# Nanobody design against a C2 domain-containing protein

The target is a C2 domain-containing protein from Poales.

Target sequence (possibly one domain of the protein): MAQCNLGVEVVGAHDLMPKDRHGSACVCVELQFDGQKFRTSVKEKDLNPVWNEHFYFAISDLSDLPNMHLEACIYNVNKELHTRSFLGKVRIIGTSFVPRSEAVMMHYPLEKRGWFSRVKGELGMKVFLTDDP

Starting nanobody, numbered sequentially along the chain: EVQLLESGGGLVQPGGSLRLSCAASGRTSSIEVMAWFRQAPGKERELVSEIDWDGTTGYADSVKGRFTISRDNSKNTLYLQMNSLKPEDTAVYYCNAKVRVGVGSPNYWGQGTLVTVSS

Predicted complex (target, then binder):
């Protein structure tokens, strides 16, 4: 039985834009793929966080992969105001997914969302197709 | 694709207020960011304000404290409340939507609505 999942290891991020009043940020990564959403833990006051967290998405229609993408958004979480602010995103098209045996950790430059957004840094992820979690 | 239709422009005295509206139709569920731009005669189009899909707003320094951007998701309508208007605010105001299409984010523009602030 050919079961195919998208595996994502969120390794870490580097050189993130400070967003809090102490020149730092409390950060998490939100992943979206194929109608599914996962979040990492929050790394407090760290502009170079390390997560090493693994997530597995079901792929509902493997033949539609060229029309799919993984989106990873990094947010600063402000617990005092119960808000979050955008730190950058990465989008990876489904045609670029490779088997787990071929996957390597990649550093993805963070992209802005709006015109006023200022983003810095990179997100380190390993992204792969796999038969099992 | 997304279609945008602005309204609410007009002639107003300095210190007055106007509220601009931008009705969005089409594939509106994929809109990431909406924004207001303006273009005064003889000048380049400039960004005025933005609001992203999670409600985060941004403003040009020249309008902070006077303009408020907002969105009514039930009506797919973007607003710009403009208070304490100055002659320098005279421009054609354009609605913009940045829309997610795969890994790209193309922009769609409305036709514009004229705001004239004169004594």
């Amino acid at each position: 039985m050919a079961q195919c999942n998208l595996g994502v290891e969120v390794v870490g991020a580097h050189d993130l834009m400070p967003k809090d009043r102490h020149g730092s940020a409390c950060v998490c990564v939100e992943l979206q793929f194929d109608g599914q959403k996962f979040r990492t833990s929050v790394k407090e006051k760290d502009l170079n966080p390390v997560w090493n967290e693994h997530f597995y998405f079901a792929i509902s229609d493997l033949s539609d992969l060229p029309n799919m993408h993984l989106e990873a958004c990094i947010y600063n979480v402000n617990k005092e105001l119960h808000t979050r602010s955008f730190l950058g995103k990465v989008r990876i098209i489904g045609t670029s997914f490779v088997p787990r045996s071929e996957a390597v950790m990649m550093h993805y430059p963070l992209e802005k969302r709006g015109w006023f957004s200022r983003v810095k840094g990179e997100l380190g992820m390993k992204v792969f197709l796999t038969d099992d979690p | 694709e997304v279609q945008l239709l602005e309204s609410g422009g007009g002639l107003v005295q300095p210190g007055g207020s106007l509220r601009l509206s931008c009705a969005a139709s089409g594939r509106t569920s994929s809109i990431e960011v909406m924004a207001w731009f303006r273009q005064a005669p003889g000048k380049e189009r400039e960004l005025v304000s933005e609001i992203d899909w999670d409600g985060t707003t941004g403003y040009a320094d020249s309008v902070k404290g006077r303009f408020t951007i907002s969105r009514d998701n039930s009506k797919n309508t973007l607003y710009l409340q403009m208070n304490s208007l100055k002659p320098e605010d005279t421009a054609v105001y354009y609605c913009n939507a940045k829309v997610r299409v795969g890994v790209g984010s193309p922009n769609y523009w409305g036709q514009g609505t004229l705001v004239t602030v004169s004594s």

All structures and binding outcomes here are computed predictions, not measurements.

1. Mutant G102Y has weaker predicted binding than the starting nanobody, which remains the working design. In CDR3, G102 lies at the edge of contact with target H69 and R91. The tyrosine rests against target N67, while neighboring binder V103 loses its packing against target R91 and I93. The ring probably gains its contact by displacing the loop.

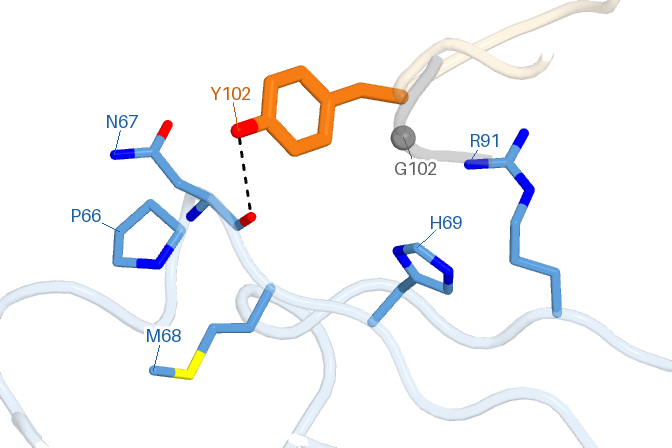
G102Y with target P66, N67, M68, H69 and R91, showing the old side chain in gray, the new one in orange and target residues in blue. Each close-up shows one of several predicted models, with close polar atoms joined by dashes; the text follows the consensus of the predictions, so the two can differ.

2. Modeling suggests that R100E greatly loosens binding, and it is not kept. R100 in CDR3 lies against target R91 despite their shared positive charge, so an acid might seem a better partner. However, the variant cannot be placed reliably on the target, leaving no new contacts to explain the loss.

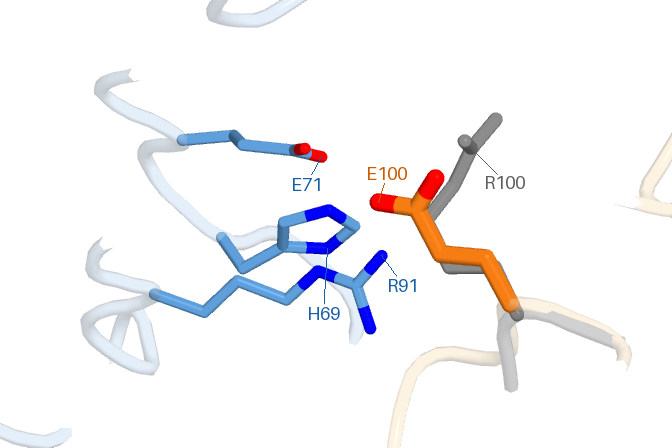
R100E, overlaid on the earlier design's pose, with target H69, E71 and R91.

3. With E50D+N96M+K98H+G102A, predicted affinity falls sharply, and the set is dropped. In the working design, E50 in CDR2 fits against target G114, W115 and F116 and hydrogen-bonds to the backbone of the latter two. In CDR3, N96 and K98 flank target W115, K98 also bonds to the backbone of target R113, and G102 makes only marginal contact. The variant has no dependable binding geometry. Disruption around target W115 is plausible, but no single mutation can be blamed.

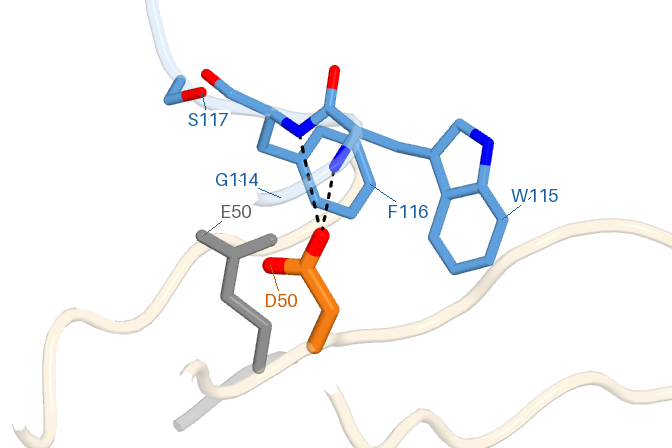
E50D with target G114, W115, F116 and S117.

4. If R100F is introduced, the prediction is severe impairment, so R100 stays. Phenylalanine removes the positive charge beside target R91 and could in principle stack against it, yet no convincing complex emerges. Together with R100E, this suggests that relieving the repulsion is not enough.

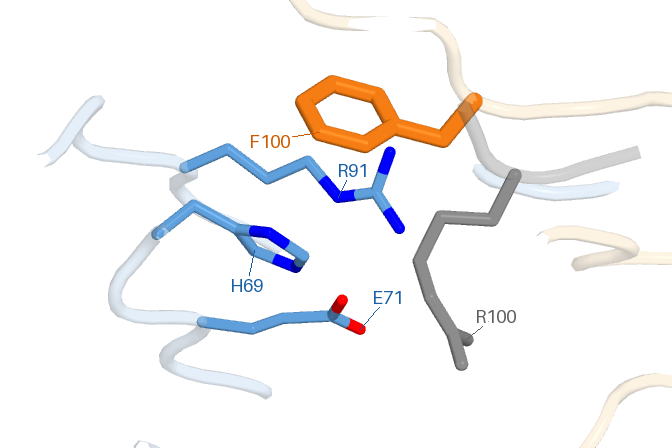
R100F with target H69, E71 and R91.

5. In the A35V+Y59E+R100Y+G104R variant, predicted recognition is much poorer, and the working design stands. Beforehand, A35 in CDR1 contacts target W115, Y59 in CDR2 grazes target F116, and R100 and G104 in CDR3 lie beside target R91. The variant's placement is too uncertain to interpret. Crowding of the tryptophan, another ring at binder position 100 or a new positive charge near target R91 could each contribute.

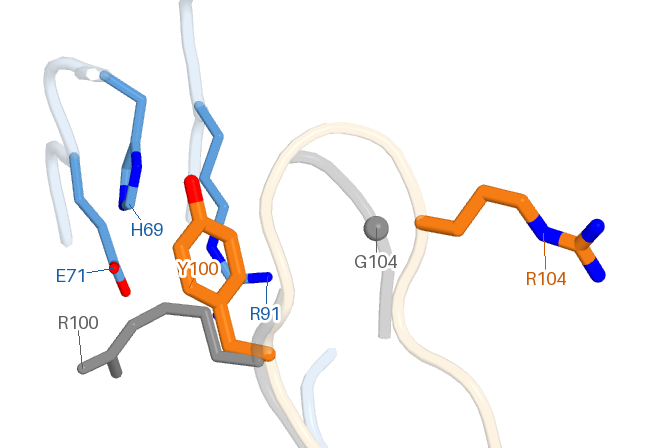
R100Y+G104R, overlaid on the earlier design's pose, with target H69, E71 and R91.

6. Mutant W53R shows greatly enhanced binding in the model and becomes the working design. W53 in CDR2 leans on target R113, which the new arginine hardly reaches. Elsewhere, binder D54 gains a salt bridge to target R84, while binder K98 loses its hydrogen bond to the backbone of target R113. Removing the bulky ring may let CDR2 settle closer to target R84, though the contacts only partly explain so large a gain.

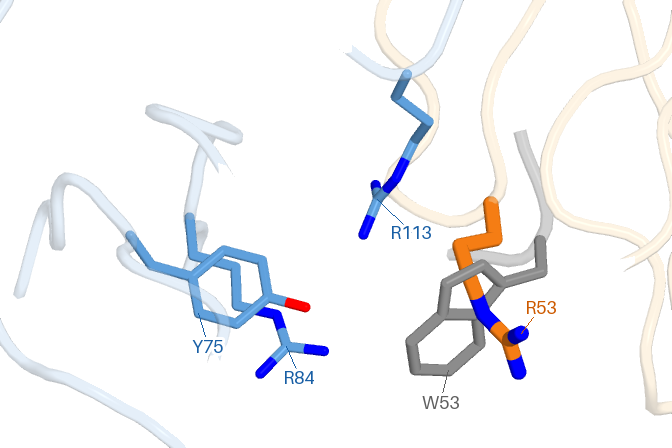
W53R with target Y75, R84 and R113.

7. The modeled complex suggests that K98R loosens binding relative to the working design, so the lysine stays. Both side chains at this CDR3 position lie against target W115, and arginine also restores the hydrogen bond to the backbone of target R113. The contacts do not explain the decline, and an added hydrogen bond is evidently no guarantee of improvement.

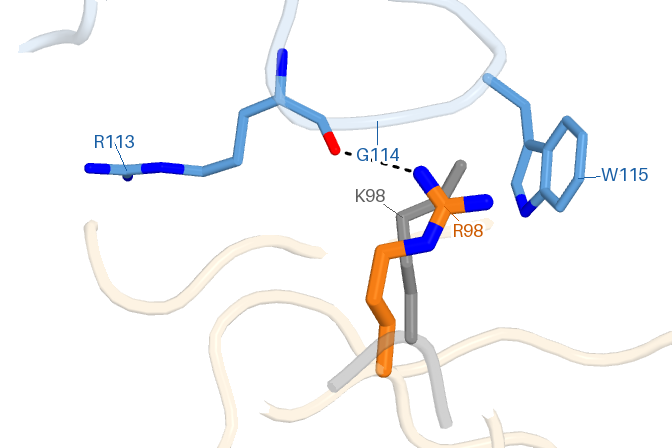
K98R with target R113, G114 and W115.

8. With T56E, affinity is expected to increase, and the mutation is carried forward. T56 in CDR2 only brushes target S85. The longer glutamate packs against that serine, forms a salt bridge with target K19 and hydrogen-bonds to the backbone of target F86. Its reach and negative charge appear to suit this patch well enough to outweigh a lost salt bridge between binder E32 and target K89.

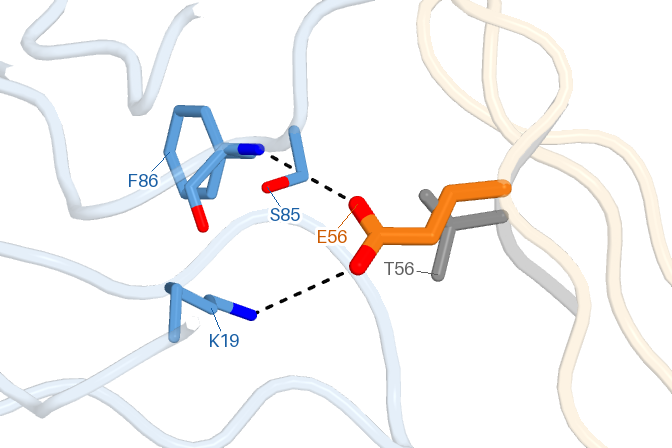
T56E with target K19, S85 and F86.

9. If Y59S+R100S+G104Y+N107Q is introduced, predicted binding improves, and all four mutations join the working design. By now, binder R100 has a salt bridge to target E71 but still sits against the like-charged target R91. Serine replaces these contacts with a hydrogen bond to R91. Also in CDR3, Q107 packs against target W115, which N107 scarcely reaches, and Y104 retains the glycine's backbone hydrogen bond to target R91. Position 59 in CDR2 stays peripheral. Binder E32 trades its salt bridge with target R91 for bridges to target K89 and R113. Several of these changes could help, and none is tested alone.

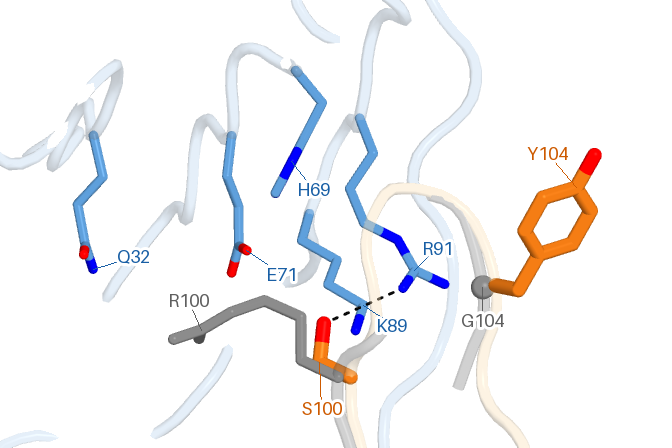
R100S+G104Y with target Q32, H69, E71, K89 and R91.

10. In the S105F variant, modeled recognition is poorer, and the serine is retained. S105 in CDR3 hydrogen-bonds to target R91. Phenylalanine lies against target K89 and R91 but cannot make that bond, and R91 also loses its packing with binder V103 and its bond to the backbone of binder Y104. The added bulk seems a poor exchange for this network.

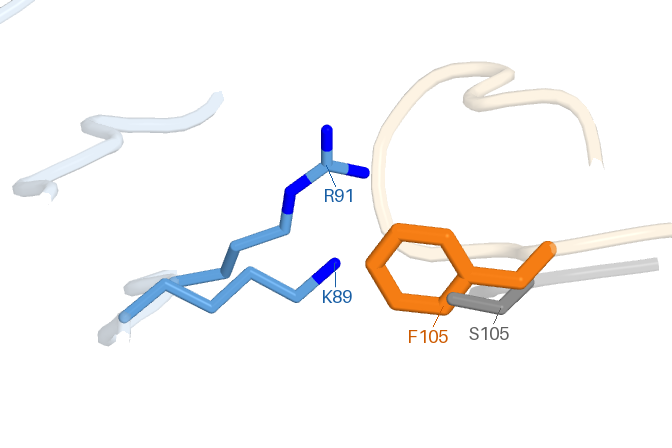
S105F with target K89 and R91.

11. Mutant S105N roughly preserves predicted binding and is not adopted. Like serine, asparagine hydrogen-bonds to target R91. Set beside S105F, this suggests that the position needs a modest polar side chain more than serine in particular.

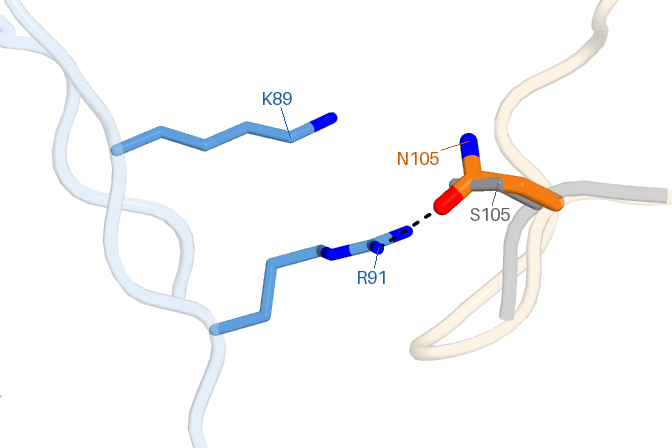
S105N with target K89 and R91.

12. The modeled complex suggests that R53Y makes little difference to binding, so R53 stays. In the current working design, this CDR2 arginine rests against target R113, whereas tyrosine only skims target R84 and R113. Binder E32 loses both its salt bridge to target R113 and its unfavorable proximity to target E71, and binder E56 no longer packs against target S85. These effects may be small or may offset each other.

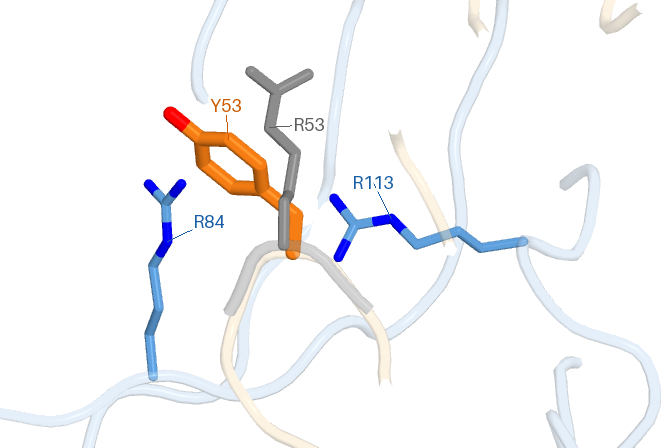
R53Y with target R84 and R113.

13. With V101R, affinity is expected to stay about level, and the working design is unchanged. Valine and arginine at this CDR3 position both have only glancing contact with target R91. The side chain probably lies too far outside the interface for its charge to matter.

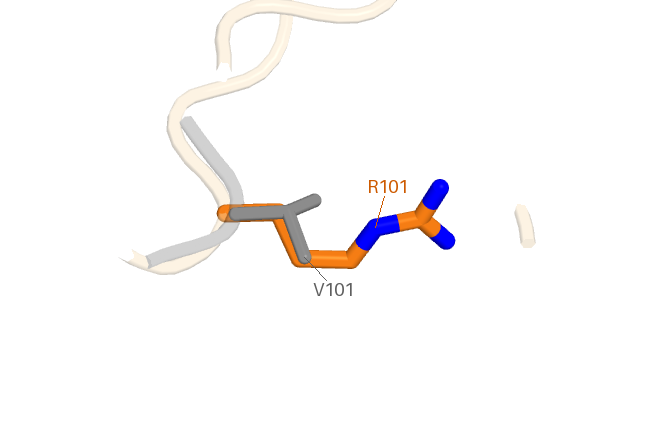
V101R, with no target residue near enough to be drawn.

14. If R53I is introduced, the prediction is essentially no change in binding, and R53 is again retained. Isoleucine contacts target R113 as arginine does. Since arginine, tyrosine and isoleucine fare alike, the earlier gain from W53R probably owes more to losing tryptophan than to adding a positive charge.

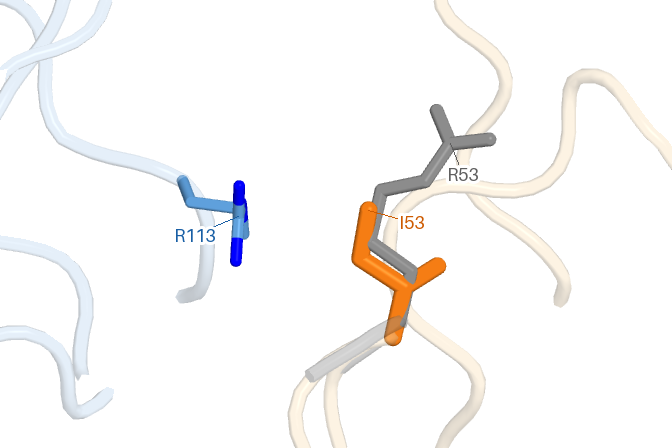
R53I with target R113.

15. In the V33L+E50D+D54N+S59A variant, predicted recognition is far poorer, and the set is discarded. L33 in CDR1 keeps the valine's partners, and A59 in CDR2 remains marginal. The shorter D50 still bonds to the backbone of target W115 and F116 but loses contact with target G114. Neutral N54 makes a hydrogen bond to target R113 in place of salt bridges to target R84 and R113. Binder E32 also loses its hold on target R113, although its repulsion from target E71 eases. Weaker charge pairing is a likely contributor, but the mutations' effects cannot be separated.

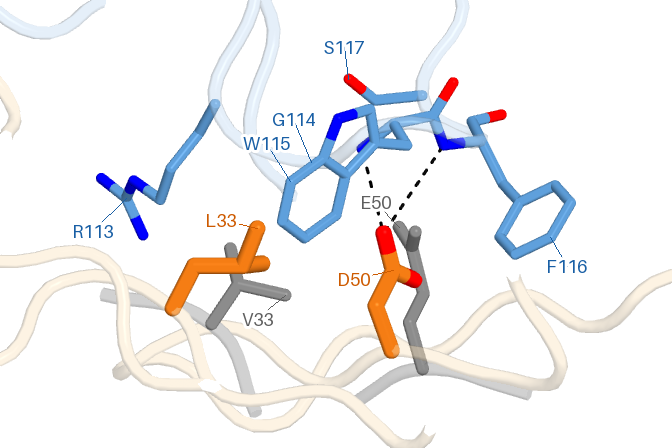
V33L+E50D with target R113, G114, W115, F116 and S117.

16. Mutant V33P has diminished binding in the model and is not kept. Like valine, proline at this CDR1 position touches target R113, G114 and W115. The losses lie elsewhere: binder K98 gives up its bond to the backbone of target R113, which the working design has regained, and binder Q107 no longer packs against target W115. Proline's constrained backbone may shift how this target loop is held.

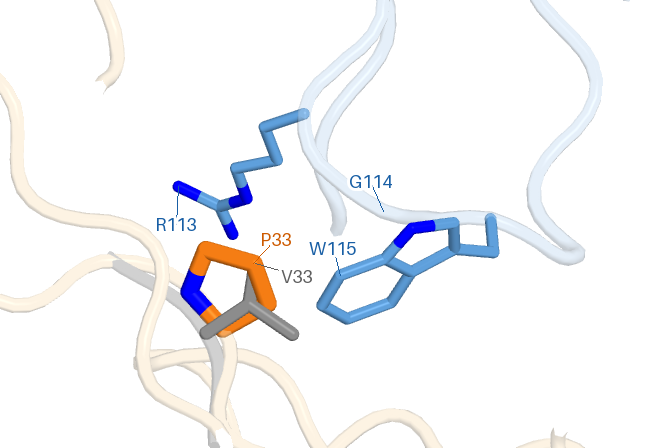
V33P with target R113, G114 and W115.

17. The modeled complex suggests that E50D+G58T+S59N+G102N greatly loosens binding, so none of these mutations is adopted. Binder T58 and A60 gain packing against target F116, while N59 stays peripheral. Binder N102 exchanges the glycine's backbone bond to target R91 for one to target H69, and contacts H69 and I93. Binder R53 pairs with target E71 but sits near the like-charged target R113. Meanwhile, binder D50 loses contact with target G114, binder V33 with target W115, and binder E32 moves away from target E71 and R113. The new contacts apparently cannot compensate for a poorer grip on the target's R113–F116 loop. Every variant containing E50D fares much worse, which casts suspicion on it, but it is never tested alone.

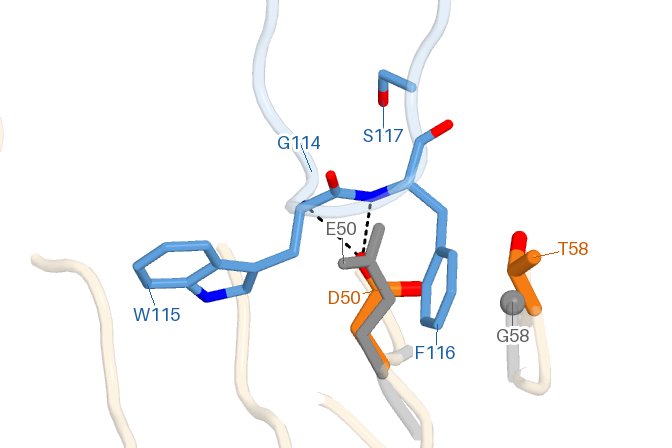
E50D+G58T with target G114, W115, F116 and S117.

18. With S59D, predicted affinity stays about the same, and the serine is kept. Either side chain at this CDR2 position only grazes target F116, and aspartate gains no salt bridge. Compared with T56E, this suggests that an added acid helps only where a partner is within reach.

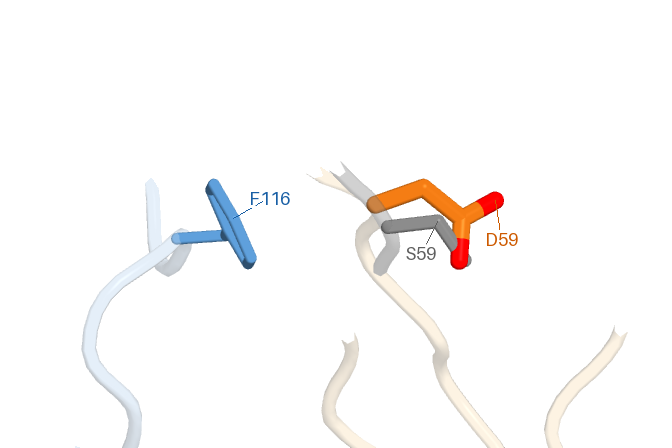
S59D with target F116.

The best design overall is W53R+T56E+Y59S+R100S+G104Y+N107Q. It is predicted to bind far better than the starting nanobody, and its interface is modeled with confidence.

Final sequence: EVQLLESGGGLVQPGGSLRLSCAASGRTSSIEVMAWFRQAPGKERELVSEIDRDGETGSADSVKGRFTISRDNSKNTLYLQMNSLKPEDTAVYYCNAKVSVGVYSPQYWGQGTLVTVSS

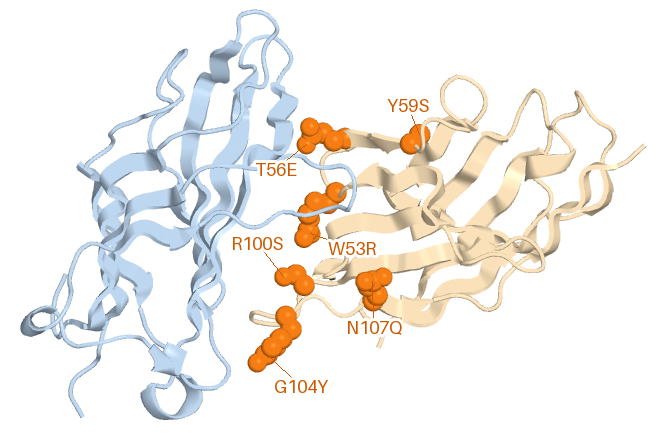
The whole final complex, with the target in pale blue, the binder in pale orange and side chains that differ from the start as orange spheres.

The predictions favor a binder that closely encloses the target loop from R113 to F116. Hydrophobic binder residues V33, A35, F37 and L47 surround target W115 along with the longer K98 and Q107, while binder E50 hydrogen-bonds to the loop's backbone. Proline at 33 and arginine at 98 are disfavored, and shortening E50 looks risky.

They also favor acids that reach the target's basic residues: binder E32 with target K89 and R113, D52 with target R113, D54 with target R84 and R113, and E56 with target K19. Binder position 53 accepts arginine, tyrosine or isoleucine, but tryptophan is best avoided. Positions 59 and 101 appear to contribute little.

Around target R91, the models prefer a CDR3 that offers hydrogen bonds, through small polar side chains at 100 and 105 and the backbone at 102 and 104, with V103 supplying hydrophobic contact. The support for S100 comes only from a combined variant. Glutamate at 100 and aromatic rings at 100, 102 or 105 all weaken predicted binding.